# Reading a nanobody interface on a Roadblock/LAMTOR2 protein

The target is a Roadblock/LAMTOR2 domain-containing protein from Ferriphaselus, possibly one domain of it: MSDLNGVTQRLLKQVSGCMGVGVVEIESGLLISVAHNVSYLDEYFVESAAAAAVDIFRGRTVVTIEKLLSDQRGEQVSNLINEVQISTNSTYIFMAPVPGKPHMLLVMVTARKTNLGMGWVALRGALSEIAPHCP

The starting binder is a nanobody, numbered sequentially rather than by an antibody scheme: QVQLVESGGGLVQPGGSLRLSCVDSRSIEKYFSANWYRQAPGKERELVAALLSKGRELYADSVKGRFTISRDNAKNTVYLQMRDLKPEDTAVYYCNLNVYSSSGESPWGQGTQVTVSS

This is the structural model for those sequences.
Amino acid sequence: MSDLNGVTQRLLKQVSGCMGVGVVEIESGLLISVAHNVSYLDEYFVESAAAAAVDIFRGRTVVTIEKLLSDQRGEQVSNLINEVQISTNSTYIFMAPVPGKPHMLLVMVTARKTNLGMGWVALRGALSEIAPHCP
Amino acid sequence: QVQLVESGGGLVQPGGSLRLSCVDSRSIEKYFSANWYRQAPGKERELVAALLSKGRELYADSVKGRFTISRDNAKNTVYLQMRDLKPEDTAVYYCNLNVYSSSGESPWGQGTQVTVSS
């Protein structure tokens, strides 16, 4: 039986080097589901990371760009960003909105040893699976 | 281990109301959301309501305006108040909590049956 927790747990275990997987409600920046295997992460860090992910994906800078493009094109441009991949010194971060539920964001954090292509394949597969479980 | 017990289901006429309860006996782990799911015969389990940290409420489109999720921390209880019930709301209702712990899926309880029929 599949549910949000089941999908995040499977993705965490499926992707070699995966450290954490979360589903975040974009309007609030709050987590709906999270799975991680890093024992020293606390509630504050995980919640702060979720809020930061939303800010990168739909924050003020993105909204400003959407407004500029809307004005130039004479049509409304919204939800401009479809995918984000970030490489830090120690991690890869993958983000994409849930199909059919664009107010929900799937975030995956991995070690740098993770193959980026395989990470994306796994994340995209999980997106299809979690869509029915998102409000 | 999370131990959640659902109760409050029953048989009700269309247009009626029920309040479901979910008791969390653990109380010592922090959680970031409390959820109600339902599963109708022959269908997959679906999320119908979630109560996130700081009181953010989320609902499936099919139940918006009719269902309200709430929590009583003193009783470690999460509620689902269902109003204006319809035959399509007939299902077994389950609750769960999404917690910050690093491993393990929470077991599902037996759930509580809600039947809406004339």

The target's site includes a largely hydrophobic stretch from Leu30 to Val34, the acidic Glu25, Glu27, Glu43 and Glu47, and both ends of the chain. All structures and binding effects here are computed, not measured. Each step mutates the parent sequence, the best binder so far, which stays unless a variant beats it.

## 1. L58N and Y100R

Binder Leu58 rests on target Glu25, Ile32 and Pro135, and binder Tyr100 on target Glu43, Val46 and Glu47. Do asparagine and arginine suit these acidic surroundings?

Result: The variant is expected to be a much weaker binder, with no reliable pose. Lost nonpolar packing may outweigh any charge attraction.

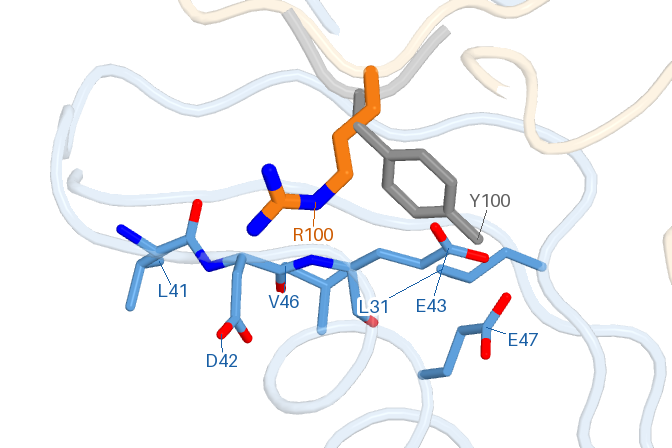
Y100R overlaid on the parent's pose near target Glu43, Val46 and Glu47, with the old side chain gray, the new orange and target residues blue. Dashes in these pictures mark polar contacts in a single prediction; only those that persist from model to model count as bonds in the text.

## 2. S33K and L52Q

Binder Ser33 grazes target Ile32, while binder Leu52 lies against target Leu30 and Ile32. What do longer polar side chains do here?

Result: Predicted binding is sharply reduced, and the pose becomes uncertain. Both mutations put polar groups against a hydrophobic patch, a plausible cost.

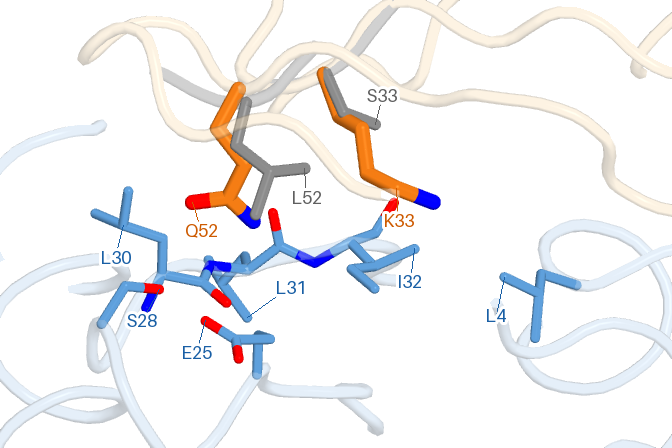
L52Q and S33K overlaid on the parent's pose near target Leu30 and Ile32.

## 3. L58E and N98F

Binder Leu58 touches target Glu25, and binder Asn98 hydrogen-bonds to target Asn5 and the Ile32 backbone. How do glutamate and phenylalanine compare?

Result: The pair badly underperforms in silico, without a dependable pose. Glu58 could repel target Glu25, and phenylalanine's side chain cannot hydrogen-bond.

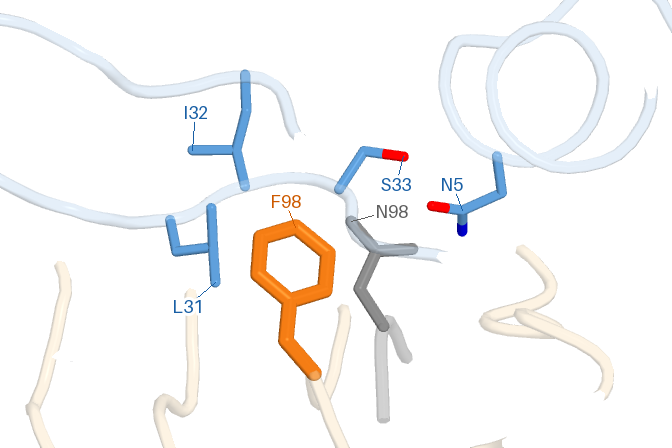
N98F near target Asn5 and Ile32.

## 4. V99G and S103T

Binder Val99 brushes target Val34, and binder Ser103 skims target Gln9 and His36. Do these light contacts matter?

Result: Predicted binding is essentially unchanged. Thr103 makes a backbone hydrogen bond to target Gln9, and Gly99 remains marginal, suggesting tolerant positions.

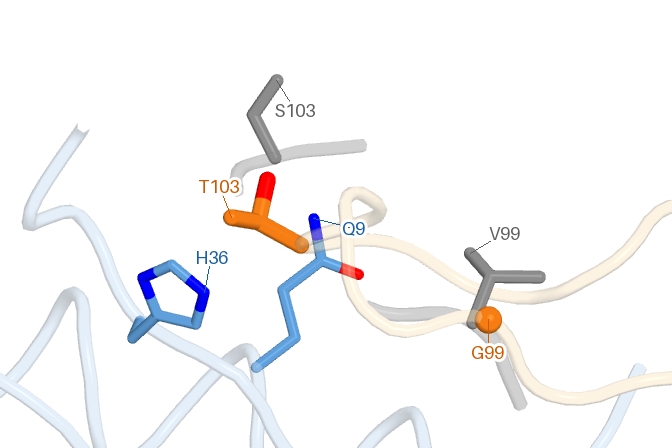
S103T and V99G with target Gln9 and His36.

## 5. Y100S and G104T

Binder Tyr100 packs along a target helix and hydrogen-bonds to its Glu47, while binder Gly104 hardly reaches target Gln9. What happens when one shrinks and the other grows?

Result: The variant performs about like the parent sequence in silico. Ser100 hydrogen-bonds to target Glu43, and binder Asn96 and Leu97 gain bonds to target Asp3 and Asn5, perhaps offsetting the lost ring.

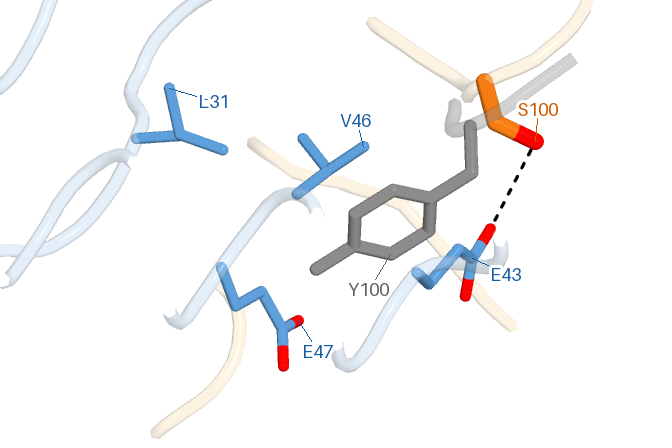
Y100S near target Glu43, Val46 and Glu47.

## 6. S33G and Y100S

Binder Ser33 sits at the edge of target Ile32, and binder Tyr100 covers target Val46. What if both become smaller?

Result: This is predicted to weaken binding, and no convincing pose emerges. Since Ser100 was tolerated in step 5, either Gly33 is costly or Thr104 was compensating.

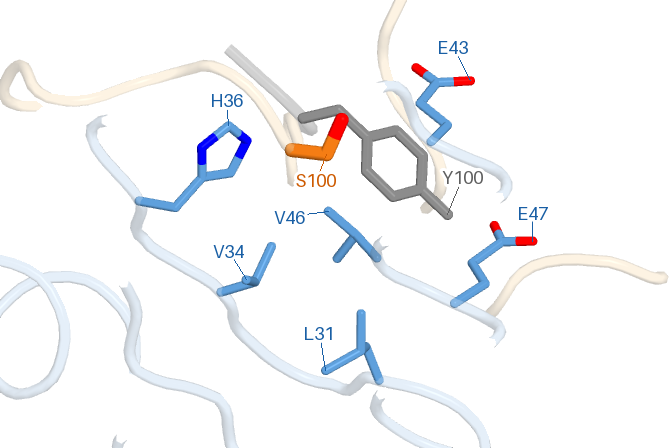
Y100S near target His36, Glu43, Val46 and Glu47.

## 7. S53E and L58Y

Binder Ser53 lightly touches target Leu30 and Glu47, and binder Leu58 meets target Ile32 and Pro135. How do an acid and a ring fare?

Result: A far weaker binder is expected, with its placement unresolved. Glu53 may repel target Glu47, or Tyr58 may be too bulky.

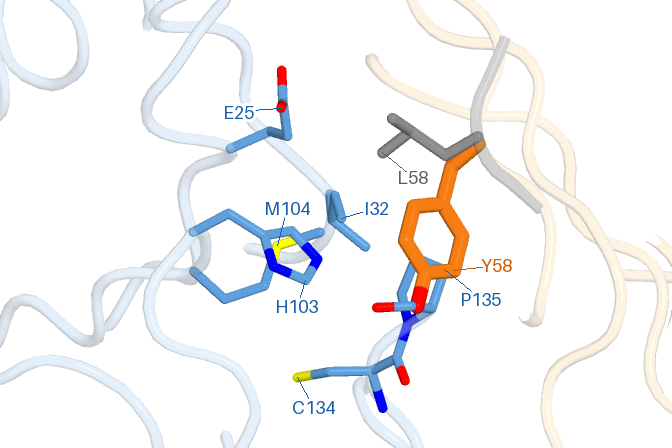
L58Y overlaid on the parent's pose near target Glu25, Ile32 and Pro135.

## 8. R56Y and S103T

Binder Arg56 forms salt bridges with target Glu25 and Glu27, while binder Ser103 skirts target Gln9. How much does that charge count?

Result: Predicted binding hardly moves. Tyr56 hydrogen-bonds to target Glu25 and keeps the packing on Ser28 and Leu30, so a large hydrogen-bond donor may suffice.

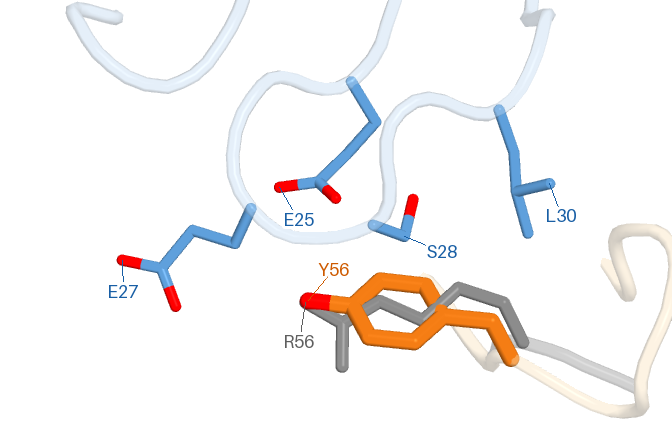
R56Y near target Glu25, Glu27, Ser28 and Leu30.

## 9. A50Y and K54R

Neither binder Ala50 nor Lys54 touches the target consistently. What comes of enlarging them?

Result: The pair is predicted to strengthen binding and becomes the parent sequence. Tyr50 packs against target Ile32 and Pro135 and hydrogen-bonds to the His133 backbone. Binder Tyr37 also bonds to target His133, while binder Leu58 loses target Ile32. Arg54 only grazes target Leu30, so Tyr50 filling a gap is the likelier explanation.

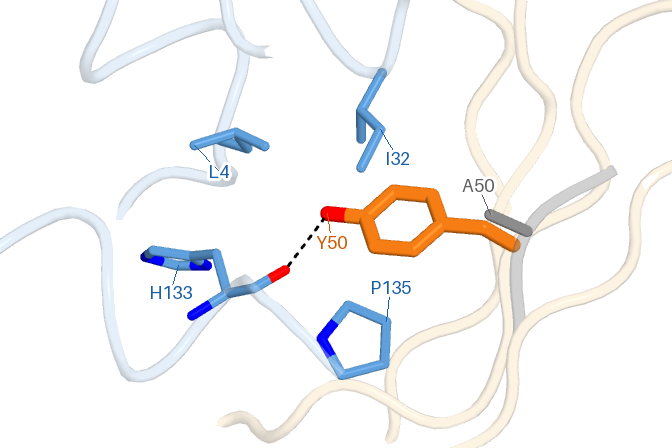
A50Y near target Ile32, His133 and Pro135.

## 10. Y50H and L58Y

Binder Tyr50 and Leu58 both lean on target Pro135. What about a smaller ring at 50 and a larger side chain at 58?

Result: Predicted binding is greatly reduced, leaving no trustworthy pose. Histidine may fall short of the target backbone, and Tyr58 may crowd its neighbors, as suspected in step 7.

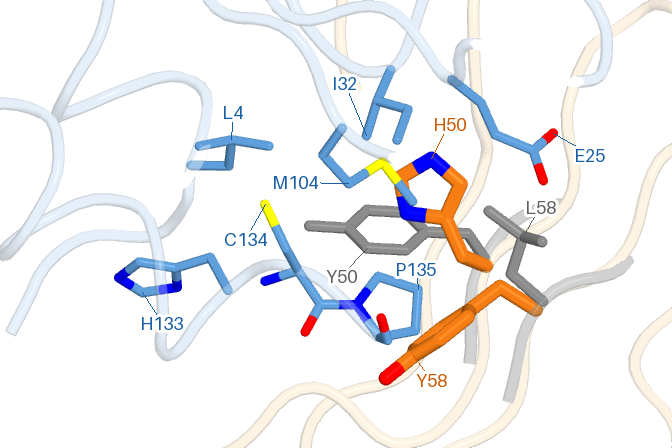
L58Y and Y50H overlaid on the parent's pose near target Ile32, His133 and Pro135.

## 11. L58K and E105S

Binder Leu58 contacts target Glu25 and Pro135, and binder Glu105 touches target Gly6. How do lysine and serine serve?

Result: They strongly underperform in silico, with no settled pose. Asparagine, glutamate, tyrosine and lysine at 58 have all accompanied large predicted losses. Leucine's shape seems important, although each replacement came with a second mutation.

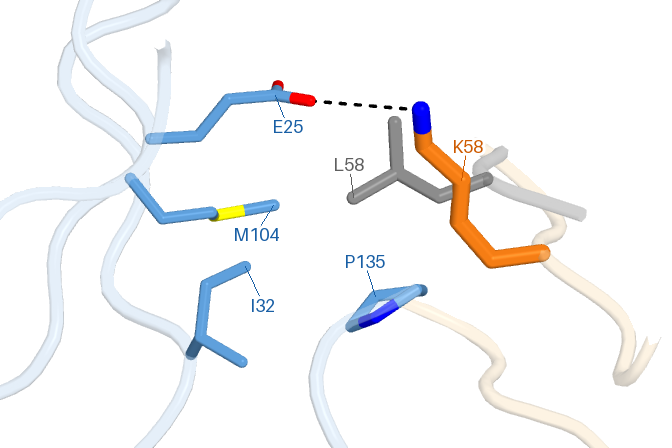
L58K near target Glu25, Ile32 and Pro135.

## 12. S53R and E105P

Binder Ser53 now rests on target Leu30, and binder Glu105 on target Gly6. What follows from adding a positive charge and removing a negative one?

Result: Predicted binding is improved, and both mutations are carried forward. Arg53 keeps the contact with target Leu30 and forms a salt bridge with Glu47, while Pro105 makes no lasting contact. The bridge is a likely contributor, though proline could also help by stiffening its loop.

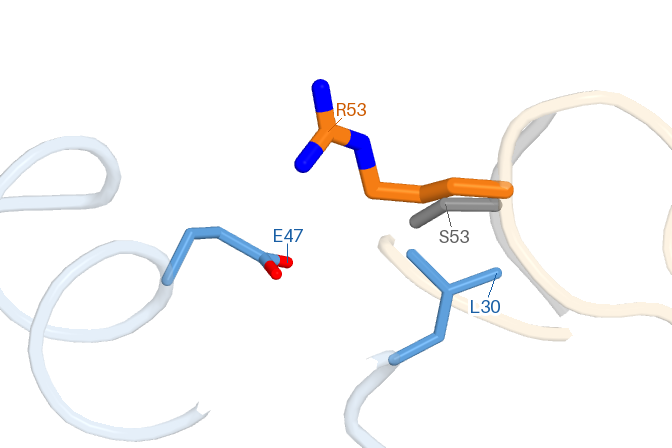
S53R near target Leu30 and Glu47.

## 13. L52K and S106Q

Binder Leu52 covers target Leu30 and Ile32, while binder Ser106 has no steady partner. What do lysine and glutamine bring?

Result: The variant is expected to be a weaker binder. Lys52 forms a salt bridge with target Glu47 but leaves Ile32, and Gln106 stays clear. The pose shifts, and binder Phe32 loses target Ile32 and Ser33. The bridge apparently cannot repay the disturbed packing.

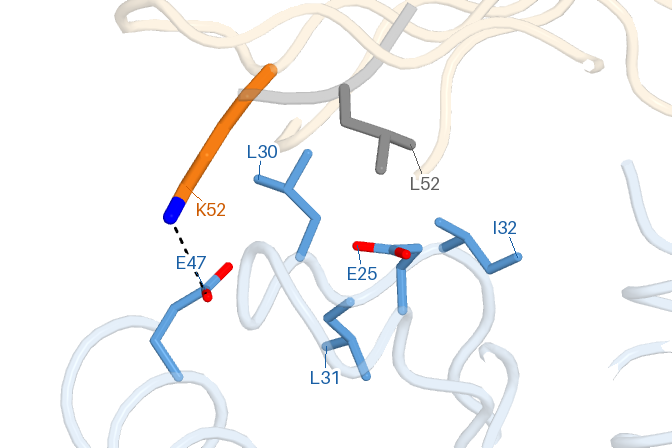
L52K near target Leu30, Ile32 and Glu47.

## 14. R56G and S102Y

Binder Arg56 pairs with target Glu25 and lies on Ser28 and Leu30, while binder Ser102 brushes target Gln9 and His36. Can bulk move from one position to the other?

Result: The exchange is predicted to weaken binding severely, and the pose is undetermined. Glycine, unlike tyrosine in step 8, offers no side chain at 56, though crowding by Tyr102 is also possible.

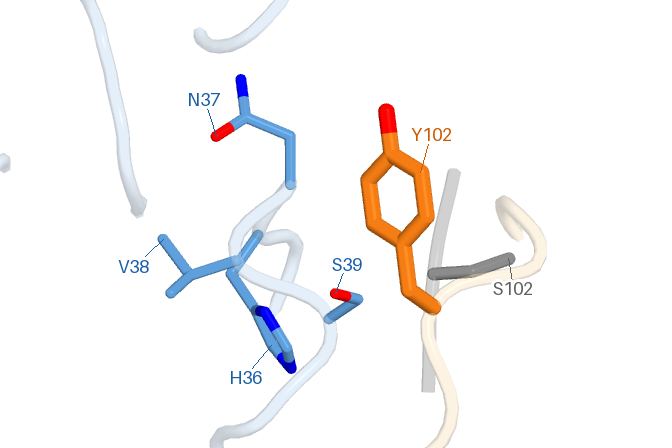
S102Y near target His36, Asn37, Val38 and Ser39.

## 15. L52M and R53Y

Binder Leu52 and Arg53 share target Leu30, and Arg53 pairs with target Glu47. How do methionine and tyrosine compare?

Result: They underperform by a wide margin in silico, with no credible pose. Tyrosine cannot form the salt bridge, but neither could the earlier serine, so poor fit at either position may contribute.

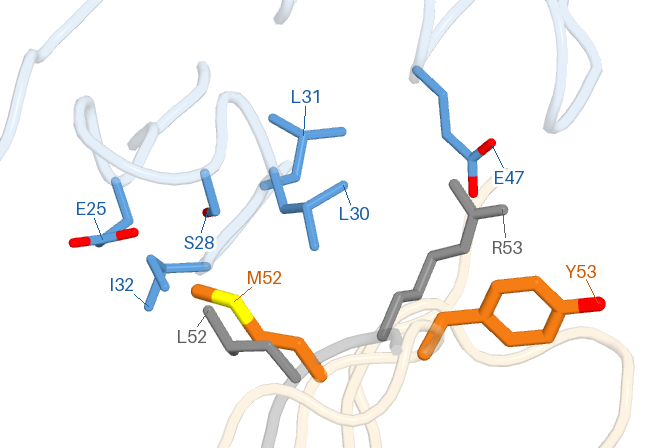
L52M and R53Y overlaid on the parent's pose near target Leu30, Ile32 and Glu47.

## 16. Y50A and R53S

Binder Tyr50 reaches target Ile32, His133 and Pro135, and binder Arg53 reaches target Glu47. What if both revert while Arg54 and Pro105 stay?

Result: Predicted binding is reduced. Ala50 loses contact, Ser53 only skims the target, and binder Tyr37 loses its bond to target His133. Tyr50 and Arg53 therefore seem to matter, though their shares cannot be separated.

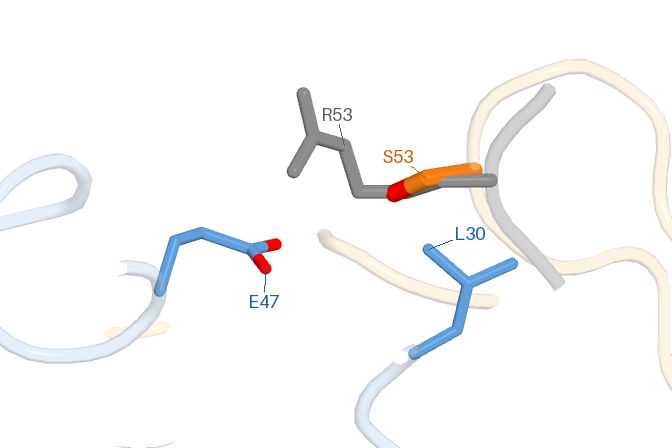
R53S near target Leu30 and Glu47.

## 17. S33I and V99S

Binder Ser33 and Val99 make only glancing contact with target Ile32 and Val34, respectively. What if one turns hydrophobic and the other polar?

Result: The variant greatly outperforms the parent sequence in silico and replaces it. Ile33 packs against target Leu31 and Ile32, while Ser99 remains peripheral. Binder Phe32 moves from that patch to target Glu43, and binder Arg54 gains a salt bridge with target Glu47. Hydrophobic burial by Ile33 is the probable cause, although it was not tested alone.

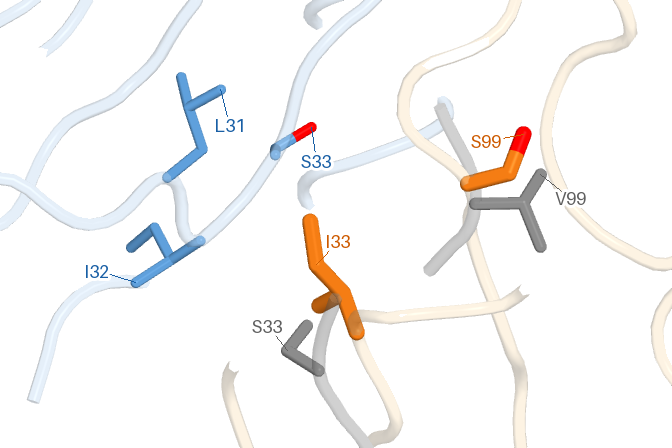
S33I and V99S with target Leu31, Ile32 and Ser33.

## What the target wants

The best design carries S33I, A50Y, S53R, K54R, V99S and E105P, and is expected to be a much stronger binder than the start: QVQLVESGGGLVQPGGSLRLSCVDSRSIEKYFIANWYRQAPGKERELVAYLLRRGRELYADSVKGRFTISRDNAKNTVYLQMRDLKPEDTAVYYCNLNSYSSSGPSPWGQGTQVTVSS

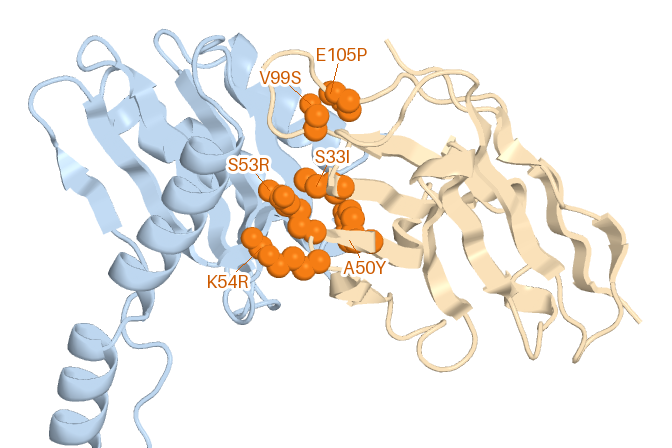
The final complex, with the target pale blue, the binder pale orange and mutated side chains as orange spheres.

The predictions favor branched hydrophobic side chains, binder Ile33 and Leu52, over target Leu30 to Ile32. At the target's C-terminus they favor binder Leu58 against Pro135, with binder Tyr50 both packing there and hydrogen-bonding to the His133 backbone.

Around this core, binder Arg53 and Arg54 complement target Glu47, and arginine or tyrosine at binder position 56 suits target Glu25. Binder Asn96 and Asn98 hydrogen-bond to target Asn5. Binder Tyr100 covers target Val46 and its acidic neighbors, though serine was tolerated in one pairing, and binder positions 99 and 103 look permissive.

With the caution that mutations always came in pairs, the predictions argue against replacing binder Leu52 or Leu58, putting lysine or glycine at 33, placing acids opposite the target's glutamates, or giving up hydrophobic packing for a salt bridge.